The binder covers a patch of exposed tryptophans and small hydrophobic side chains, fringed by charged residues, on a DUF4170 domain-containing protein from Thalassospira. The patch runs along one helix and spills onto nearby loops and a strand.

Target sequence: MAKYWVIGGTYQDTGFEKPIGEETKIGPFGSFEDAEQEWSKMAWQSVDDANSRYRIERLEEYWVVGGEYESTDFENPVGGEEERHGPFATFGDAEKAWSKLAWQHVDDCNYRYRVVEG

Starting minibinder, 65 residues: NISQKELERMMLDDLREALAERDGETFAMAVKGYKRNFHELGMMPEPAVLQEILELVVEMAEAMQ

Computed backbone of the complex, before any changes:
């Protein structure tokens, strides 16, 4: 599922390339419209500062999900919730994390991990 | 009884006029005043209008460099 974020803050100049400190990230939002409402609020709040700017980014987030399950049908996680590792910016980075987790538990048939989007 | 659309138009007109005159002081006071007006009326500019306002703010700042 697509995730939308409002990203920005105060920058060194109107080129908006070098933030003062780190950029603020607000989200995730499940729709562009929800992100736009937050963007509007942030942008209007700082409208009198020419060096402040916000943008909406649609970001893919990859996660490694799973862990120990009560049986090899992998339907019921031990502890009631699956582990979530991430987010990863690319499928490749998530896959590397998946490989490490899978190998760490290769001798336990009740462990299973998978890569998911978002 | 002023509508959001009328307030938006007034703000854009005043900012464009101050920018055309390269009058940074008038521009800044207009931004401050309209922020207060929108707040008092419980309104905000529509996103498309806010993008226009943000462009004018940058243009004014760059004109003063």
């Amino acid at each position: 599922m697509a995730k939308y974020w409002v990203i920005g803050g105060t920058y060194q100049d109107t080129g908006f390339e070098k933030p003062i400190g780190e950029e603020t990230k607000i989200g995730p939002f499940g729709s562009f419209e929800d992100a736009e409402q937050e963007w509007s609020k942030m942008a209007w709040q700082s409208v009198d500062d020419a060096n402040s700017r916000y943008r909406i980014e649609r970001l893919e987030e990859y996660w490694v999900v799973g862990g120990e399950y009560e049986s090899t049908d992998f339907e019921n996680p031990v502890g009631g919730e699956e582990e979530r590792h991430g987010p990863f910016a690319t499928f490749g980075d998530a896959e590397k994390a998946w490989s490490k987790l899978a190998w760490q538990h290769v001798d336990d048939c009740n462990y299973r991990y998978r890569v998911v989007e978002g | 009884n002023i509508s959001q659309k009328e307030l938006e138009r007034m703000m854009l007109d005043d900012l464009r006029e101050a920018l055309a005159e390269r009058d940074g002081e008038t521009f800044a006071m207009a931004v401050k005043g309209y922020k207060r007006n929108f707040h008092e009326l419980g309104m905000m500019p529509e996103p498309a209008v806010l993008q226009e306002i943000l462009e004018l703010v940058v243009e004014m700042a760059e004109a003063m460099q």

Target Trp44 sits at the center, surrounded by side chains from all three binder helices and a loop. The binder's helix 2 reaches toward target Val47 and Asp48, while helix 3 runs past target Trp39 to Thr14 and Phe16. All structures and outcomes here come from evaluating computer-modelled interfaces, and none is measured. Each mutant is a changed binder compared with its parent, the best design up to that point.

## Mutant 1: position 50

What does p.Leu50Phe do in helix 3?

Result: It ranks far lower. Binder Leu50 nestles among target Trp39, Ser40, Ala43 and Trp44, and with phenylalanine no reliable complex is predicted. The ring is probably too bulky for this hollow.

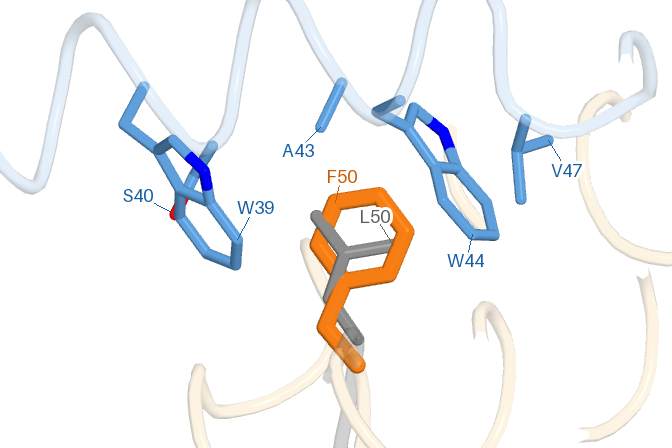
p.Leu50Phe amid target Trp39, Ser40, Ala43 and Trp44, with the old side chain gray, the new one orange and target residues blue. In every panel, a dashed line is a polar contact in that particular model; the text follows the consensus of the predictions, so the two can differ.

## Mutant 2: positions 38 and 54

How does the more polar p.Phe38Tyr/p.Leu54Asp fare?

Result: It underperforms badly in silico, with no dependable docking. In the parent, Phe38 lies against target Trp44, and Leu54 against target Trp39 and Val47. Burying a carboxylate is a plausible cost, though the added hydroxyl may also matter.

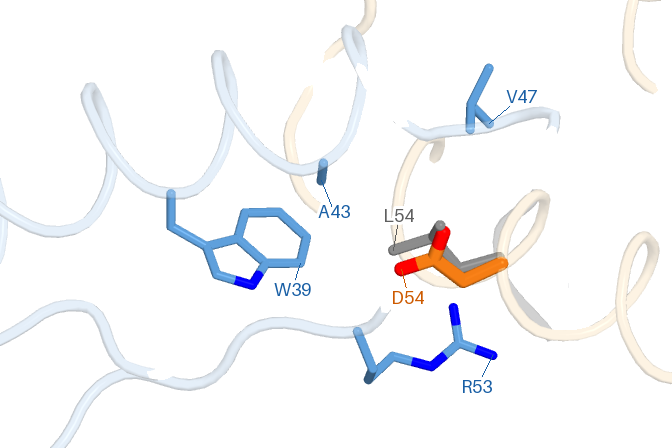
p.Leu54Asp beside target Trp39, Val47 and Arg53.

## Mutant 3: positions 38, 44, 47 and 57

What comes of p.Phe38Tyr/p.Met44Arg/p.Pro47Lys/p.Val57Phe?

Result: The set is computed to be strongly unfavorable. The original residues collectively touch target Glu36, Ser40, Trp44 and Ala50. The replacements add bulk and two positive charges, but their placement is too uncertain to single out a cause.

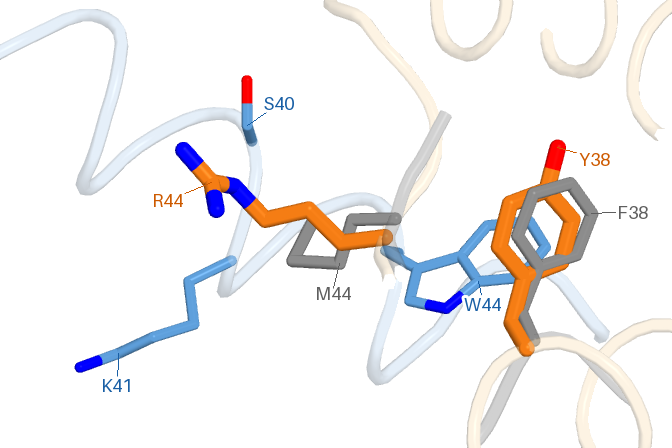
p.Met44Arg/p.Phe38Tyr overlaid on the earlier pose, near target Ser40, Lys41 and Trp44.

## Mutant 4: position 57

How does helix 3 respond to p.Val57Pro?

Result: The mutant ranks much lower. The parent's valine rests on target Ala50, whereas the proline version finds no convincing fit. Proline lacks a backbone hydrogen-bond donor and likely distorts the helix.

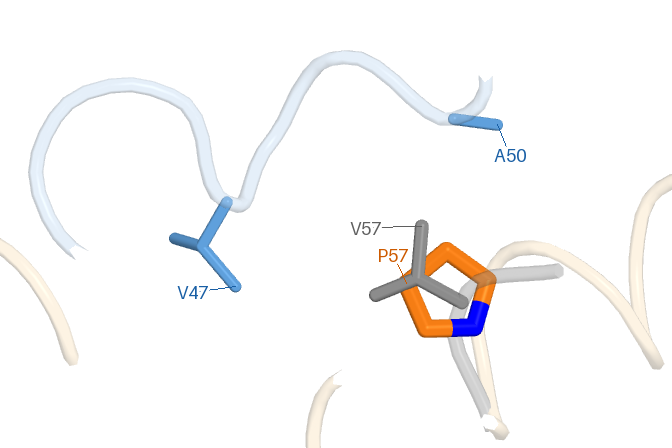
p.Val57Pro overlaid on the earlier pose, by target Val47 and Ala50.

## Mutant 5: position 35

What happens when p.Lys35Gln removes a charge from helix 2?

Result: The modelled interaction gets stronger, and this becomes the parent. Lysine forms a salt bridge with target Asp48 and a hydrogen bond to the backbone of target Gln45. Glutamine trades both for a hydrogen bond to the backbone of target Trp44, while still lying against target Trp44 and Val47. A shorter, neutral amide may be easier to bury beside these hydrophobic groups.

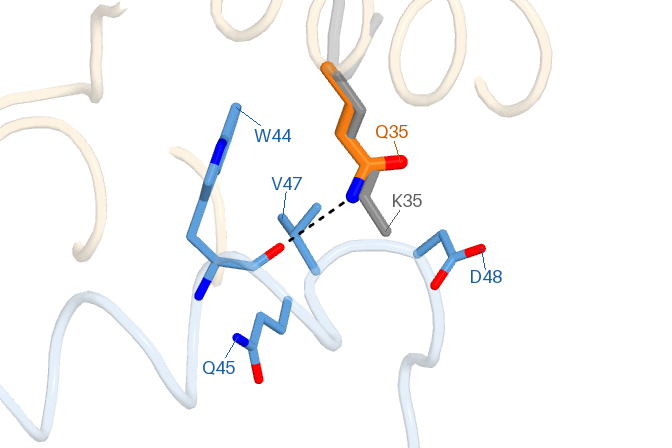
p.Lys35Gln with target Trp44, Gln45, Val47 and Asp48.

## Mutant 6: position 44

Does p.Met44Asn suit the binder's loop?

Result: It ranks lower. Methionine spans target Ser40 and Trp44, but asparagine only grazes the tryptophan. The short polar side chain apparently covers the ring less well.

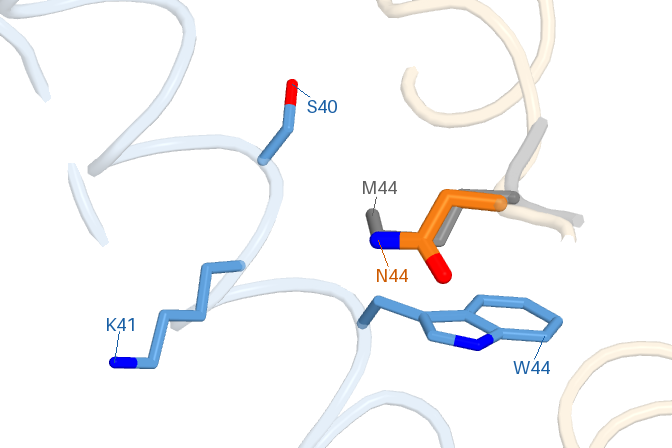
p.Met44Asn near target Ser40, Lys41 and Trp44.

## Mutant 7: positions 32 and 54

Where does p.Lys32Arg/p.Leu54Trp land?

Result: It ranks far below the parent and has no well-defined binding mode. Binder Lys32 only brushes target Asp48, whereas binder Leu54 fits against target Trp39, Val47 and Arg53, with a backbone hydrogen bond to the last. Crowding by the new tryptophan seems likely but is not tested alone.

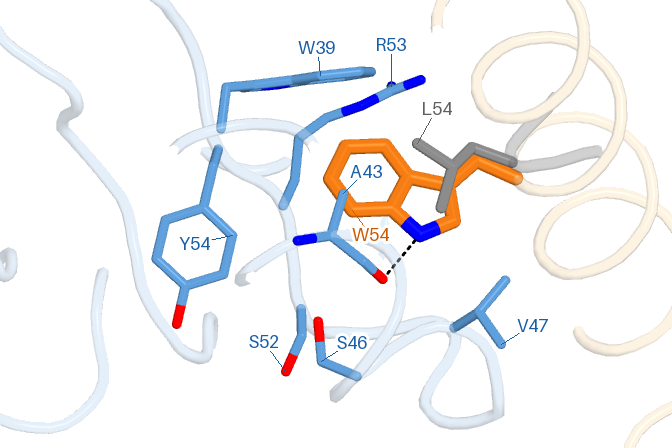
p.Leu54Trp among target Trp39, Val47 and Arg53.

## Mutant 8: positions 11 and 46

What is the effect of p.Met11Glu/p.Glu46Ser?

Result: The pair outperforms the parent in silico and is carried forward. In helix 1, methionine leans on target Trp44, while glutamate hardly reaches it. Binder loop position 46 has no persistent target contact before or after. The contacts do not explain the gain.

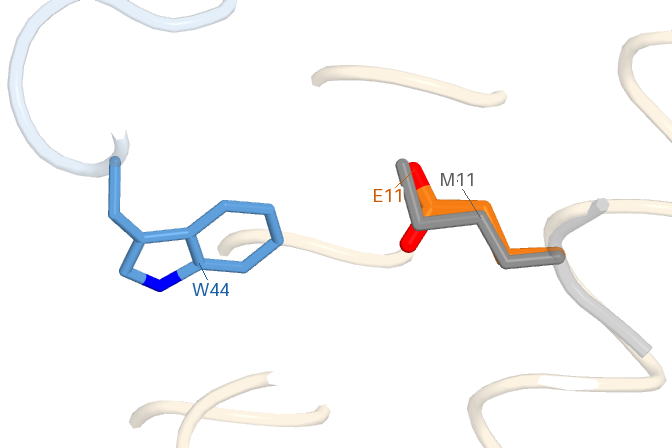
p.Met11Glu next to target Trp44.

## Mutant 9: positions 31, 32, 58 and 62

How does p.Val31Ile/p.Lys32Leu/p.Val58Ala/p.Glu62Asp compare?

Result: It is computed to be highly unfavorable, and no credible complex emerges. The parent's Val31 meets target Val47 and Asp48, and its Lys32 now forms a salt bridge with that aspartate. Its Val58 covers target Thr14 and Phe16, and its Glu62 hydrogen-bonds to that threonine. Removing the charge and shortening two side chains may loosen both regions at once.

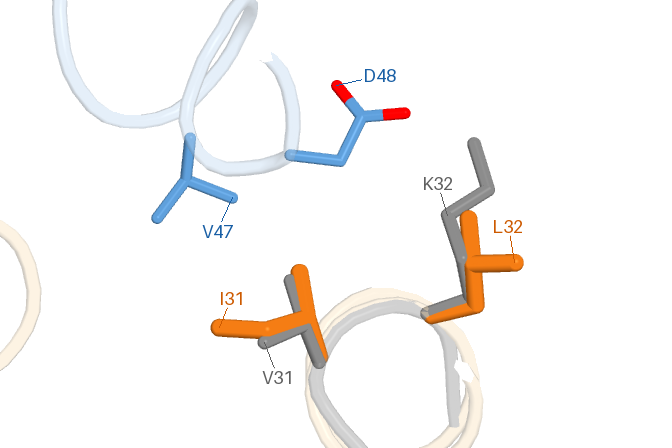
p.Val31Ile/p.Lys32Leu overlaid on the earlier pose, beside target Val47 and Asp48.

## Mutant 10: positions 13, 50, 54 and 55

What follows from p.Asp13Glu/p.Leu50Ile/p.Leu54Ala/p.Glu55Asp?

Result: The design ranks higher, and all four mutations enter the parent. Binder Ile50 keeps leucine's contacts with target Trp39, Ser40, Ala43 and Trp44. Binder Ala54 gives up most of its predecessor's packing, only skimming target Val47 and Arg53. Binder Asp55 forms a salt bridge with that arginine, which glutamate scarcely touched, while position 13 stays out of the interface.

Elsewhere, binder Gln51 settles against target Trp39, and binder Ile53 against target Trp44 and Val47. The small alanine may let helix 3 seat differently, but no single mutation can take the credit.

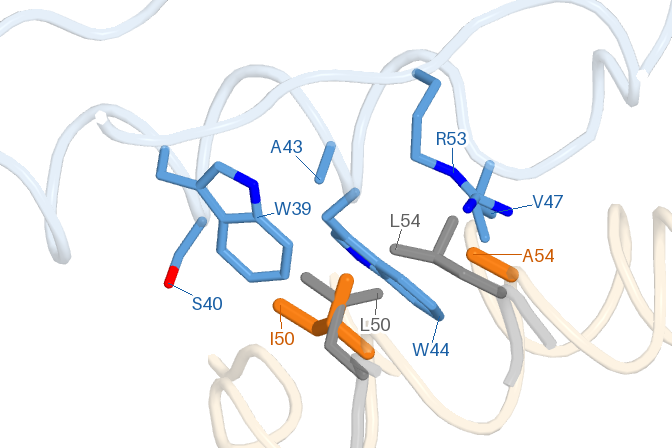
p.Leu50Ile/p.Leu54Ala with target Trp39, Trp44, Val47 and Arg53.

## Mutant 11: positions 55 and 61

What does p.Asp55Gln/p.Ala61Ile do to helix 3?

Result: The modelled interaction gets weaker. Isoleucine makes fuller contact with target Ala50 than alanine does, but glutamine loses the salt bridge to target Arg53. Binder Gln51, Val58 and Glu62 also let go of target Trp39, Phe16 and Thr14, respectively. One local gain seems unable to offset losses along the helix.

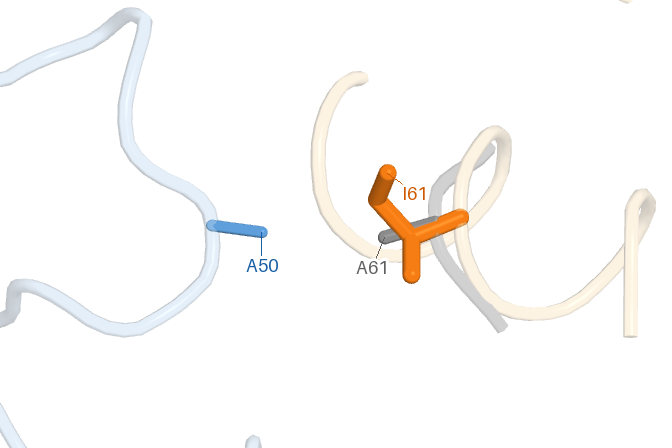
p.Ala61Ile beside target Ala50.

## Mutant 12: positions 24, 31, 35 and 57

How does p.Gly24Ala/p.Val31Ile/p.Gln35Lys/p.Val57Ile perform?

Result: It underperforms by a wide margin in silico. Binder position 24 stays off the target, Ile31 still meets target Asp48, and Ile57 reaches target Val47 as well as Ala50. The restored lysine regains its bonds to target Gln45 and Asp48 at the expense of the backbone bond to target Trp44. Binder Lys32 loses its own bridge to target Asp48, and binder Met44 leaves target Lys41. The two lysines may compete for one carboxylate.

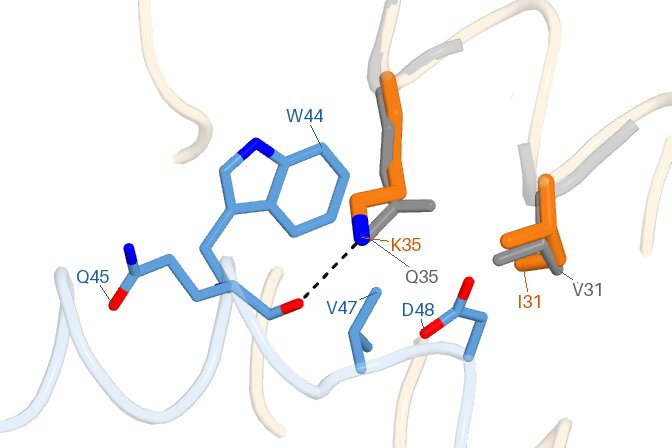
p.Gln35Lys/p.Val31Ile with target Trp44, Gln45, Val47 and Asp48.

## Mutant 13: positions 45 and 47

What if p.Pro45Met/p.Pro47Asn replaces both prolines?

Result: The mutant ranks far lower and cannot be placed reliably. Binder Pro45 touches target Trp44, and binder Pro47 touches target Glu36. Their rigid rings may also shape the turn into helix 3.

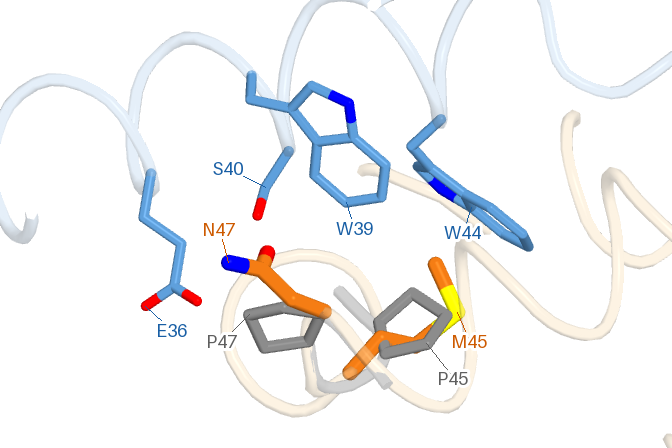
p.Pro45Met/p.Pro47Asn overlaid on the earlier pose, near target Glu36 and Trp44.

## Mutant 14: positions 35, 47, 51 and 54

Which way does p.Gln35Arg/p.Pro47Ser/p.Gln51Ser/p.Ala54Ile move the design?

Result: The modelled interaction gets much weaker. Binder Ser47 adds contact with target Trp39 and a hydrogen bond to target Ser40. Binder Ile54 meets target Trp39 and Arg53, while Ser51 largely withdraws from that tryptophan. Like lysine, binder Arg35 bonds to target Gln45 and Asp48 instead of the Trp44 backbone, and binder Lys32 again loses its salt bridge. The new arginine also leaves target Val47. These losses may outweigh the additions.

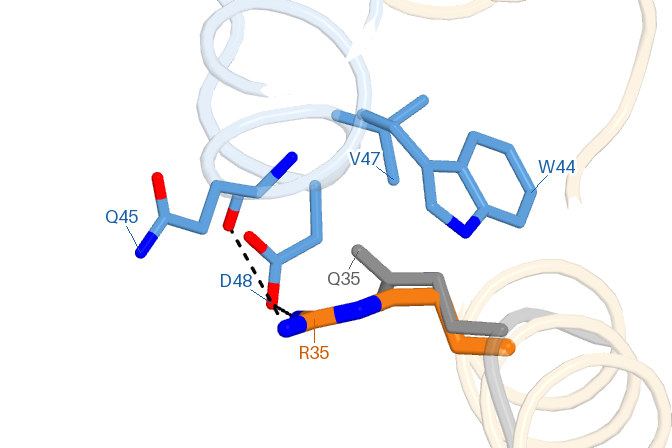
p.Gln35Arg with target Trp44, Gln45, Val47 and Asp48.

## Mutant 15: positions 35, 38, 45 and 47

What does p.Gln35Tyr/p.Phe38Ile/p.Pro45Ile/p.Pro47Ile bring?

Result: It is computed to be very unfavorable, with the docking unresolved. In the parent, the first three positions surround target Trp44 and the fourth meets target Glu36. Hydrophobic character alone probably cannot replace their shapes and glutamine's hydrogen bond.

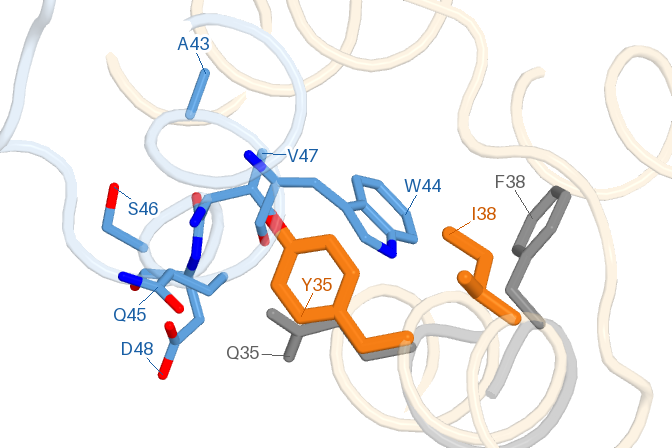
p.Gln35Tyr/p.Phe38Ile overlaid on the earlier pose, by target Trp44, Val47 and Asp48.

## Mutant 16: positions 50, 54, 55 and 57

How does helix 3 take p.Ile50Val/p.Ala54Val/p.Asp55Lys/p.Val57Ile?

Result: The design ranks much lower and yields no trustworthy complex. The mutations shrink the side chain between target Trp39 and Trp44 and enlarge those near target Val47 and Ala50. They also turn the partner of target Arg53 positive, so repulsion is one possible contributor.

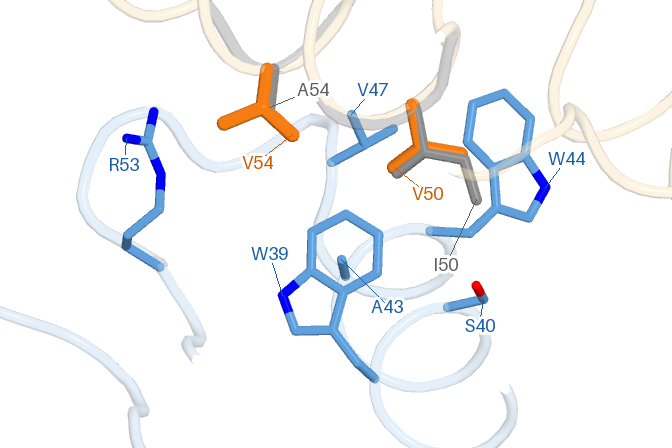
p.Ile50Val/p.Ala54Val overlaid on the earlier pose, with target Trp39, Trp44, Val47 and Arg53.

## Mutant 17: positions 45 and 62

What changes with p.Pro45Phe/p.Glu62Lys?

Result: The pair heavily underperforms in silico. Phenylalanine keeps proline's contact with target Trp44, but lysine loses glutamate's hydrogen bond to target Thr14. That loss, a more flexible loop, or both could be responsible.

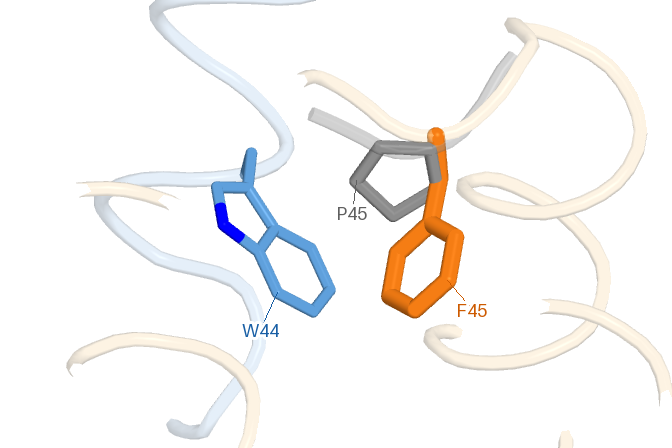
p.Pro45Phe beside target Trp44.

## Mutant 18: position 35

How does an aromatic ring, p.Gln35Phe, fare in helix 2?

Result: It ranks far lower, and its position on the target is uncertain. Phenylalanine cannot reproduce glutamine's hydrogen bond to the backbone of target Trp44, and may crowd the space beside target Val47.

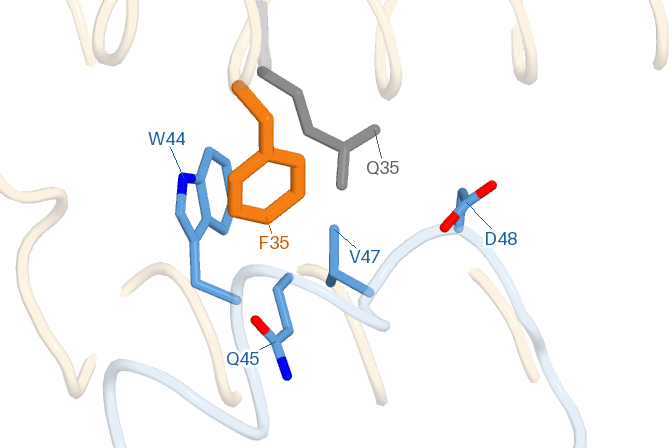
p.Gln35Phe overlaid on the earlier pose, near target Trp44, Gln45, Val47 and Asp48.

## Mutant 19: position 62

What happens when p.Glu62Gln swaps an acid for an amide?

Result: The ranking is essentially unchanged, and the parent stays. Both side chains hydrogen-bond to target Thr14, suggesting that this contact needs no negative charge.

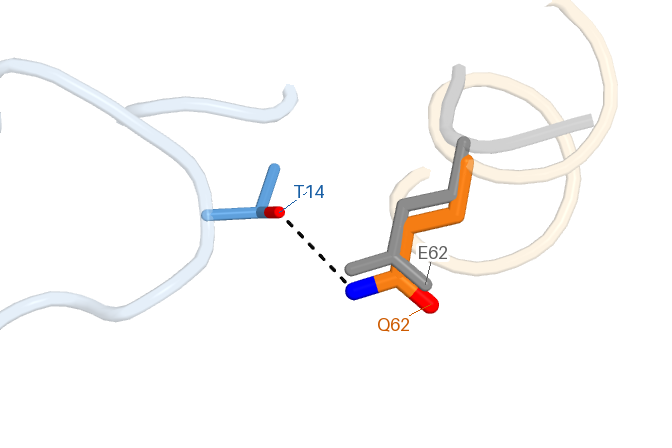
p.Glu62Gln next to target Thr14.

## What this target wants

The best design is mutant 10, which carries p.Met11Glu/p.Asp13Glu/p.Lys35Gln/p.Glu46Ser/p.Leu50Ile/p.Leu54Ala/p.Glu55Asp. It ranks far higher than the starting binder, and its interface is predicted with confidence.

Final sequence: NISQKELERMELEDLREALAERDGETFAMAVKGYQRNFHELGMMPSPAVIQEIADLVVEMAEAMQ

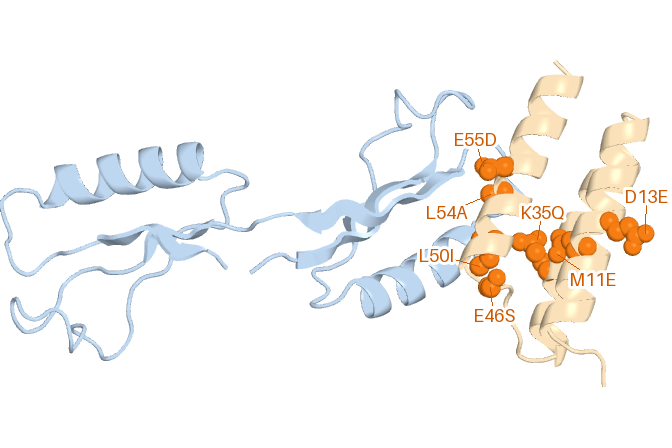
The final complex, with the target pale blue, the binder pale orange and side chains that differ from the start as orange spheres.

The predictions favor a close-fitting collar around target Trp44, built from binder Gln35, Phe38, Met44, Pro45, Ile50 and Ile53. Single mutations give the clearest guidance: a neutral amide at binder position 35 that bonds to the target backbone, methionine over asparagine at 44, and an aliphatic side chain over phenylalanine at 50.

Combined mutations suggest, less firmly, a small residue at binder position 54, an aspartate at 55 facing target Arg53, and prolines at 45 and 47. Around the rim, the favored design sets Val31 and Lys32 against target Asp48, Gln51 against target Trp39, and valines 57 and 58 over target Ala50, Thr14 and Phe16. Either glutamate or glutamine at binder position 62 supplies the hydrogen bond to target Thr14.

The predictions argue against aromatic or positive side chains at binder position 35 and proline in the middle of helix 3. More tentatively, they also discourage bulk or negative charge at 54 and lysine at 55 or 62.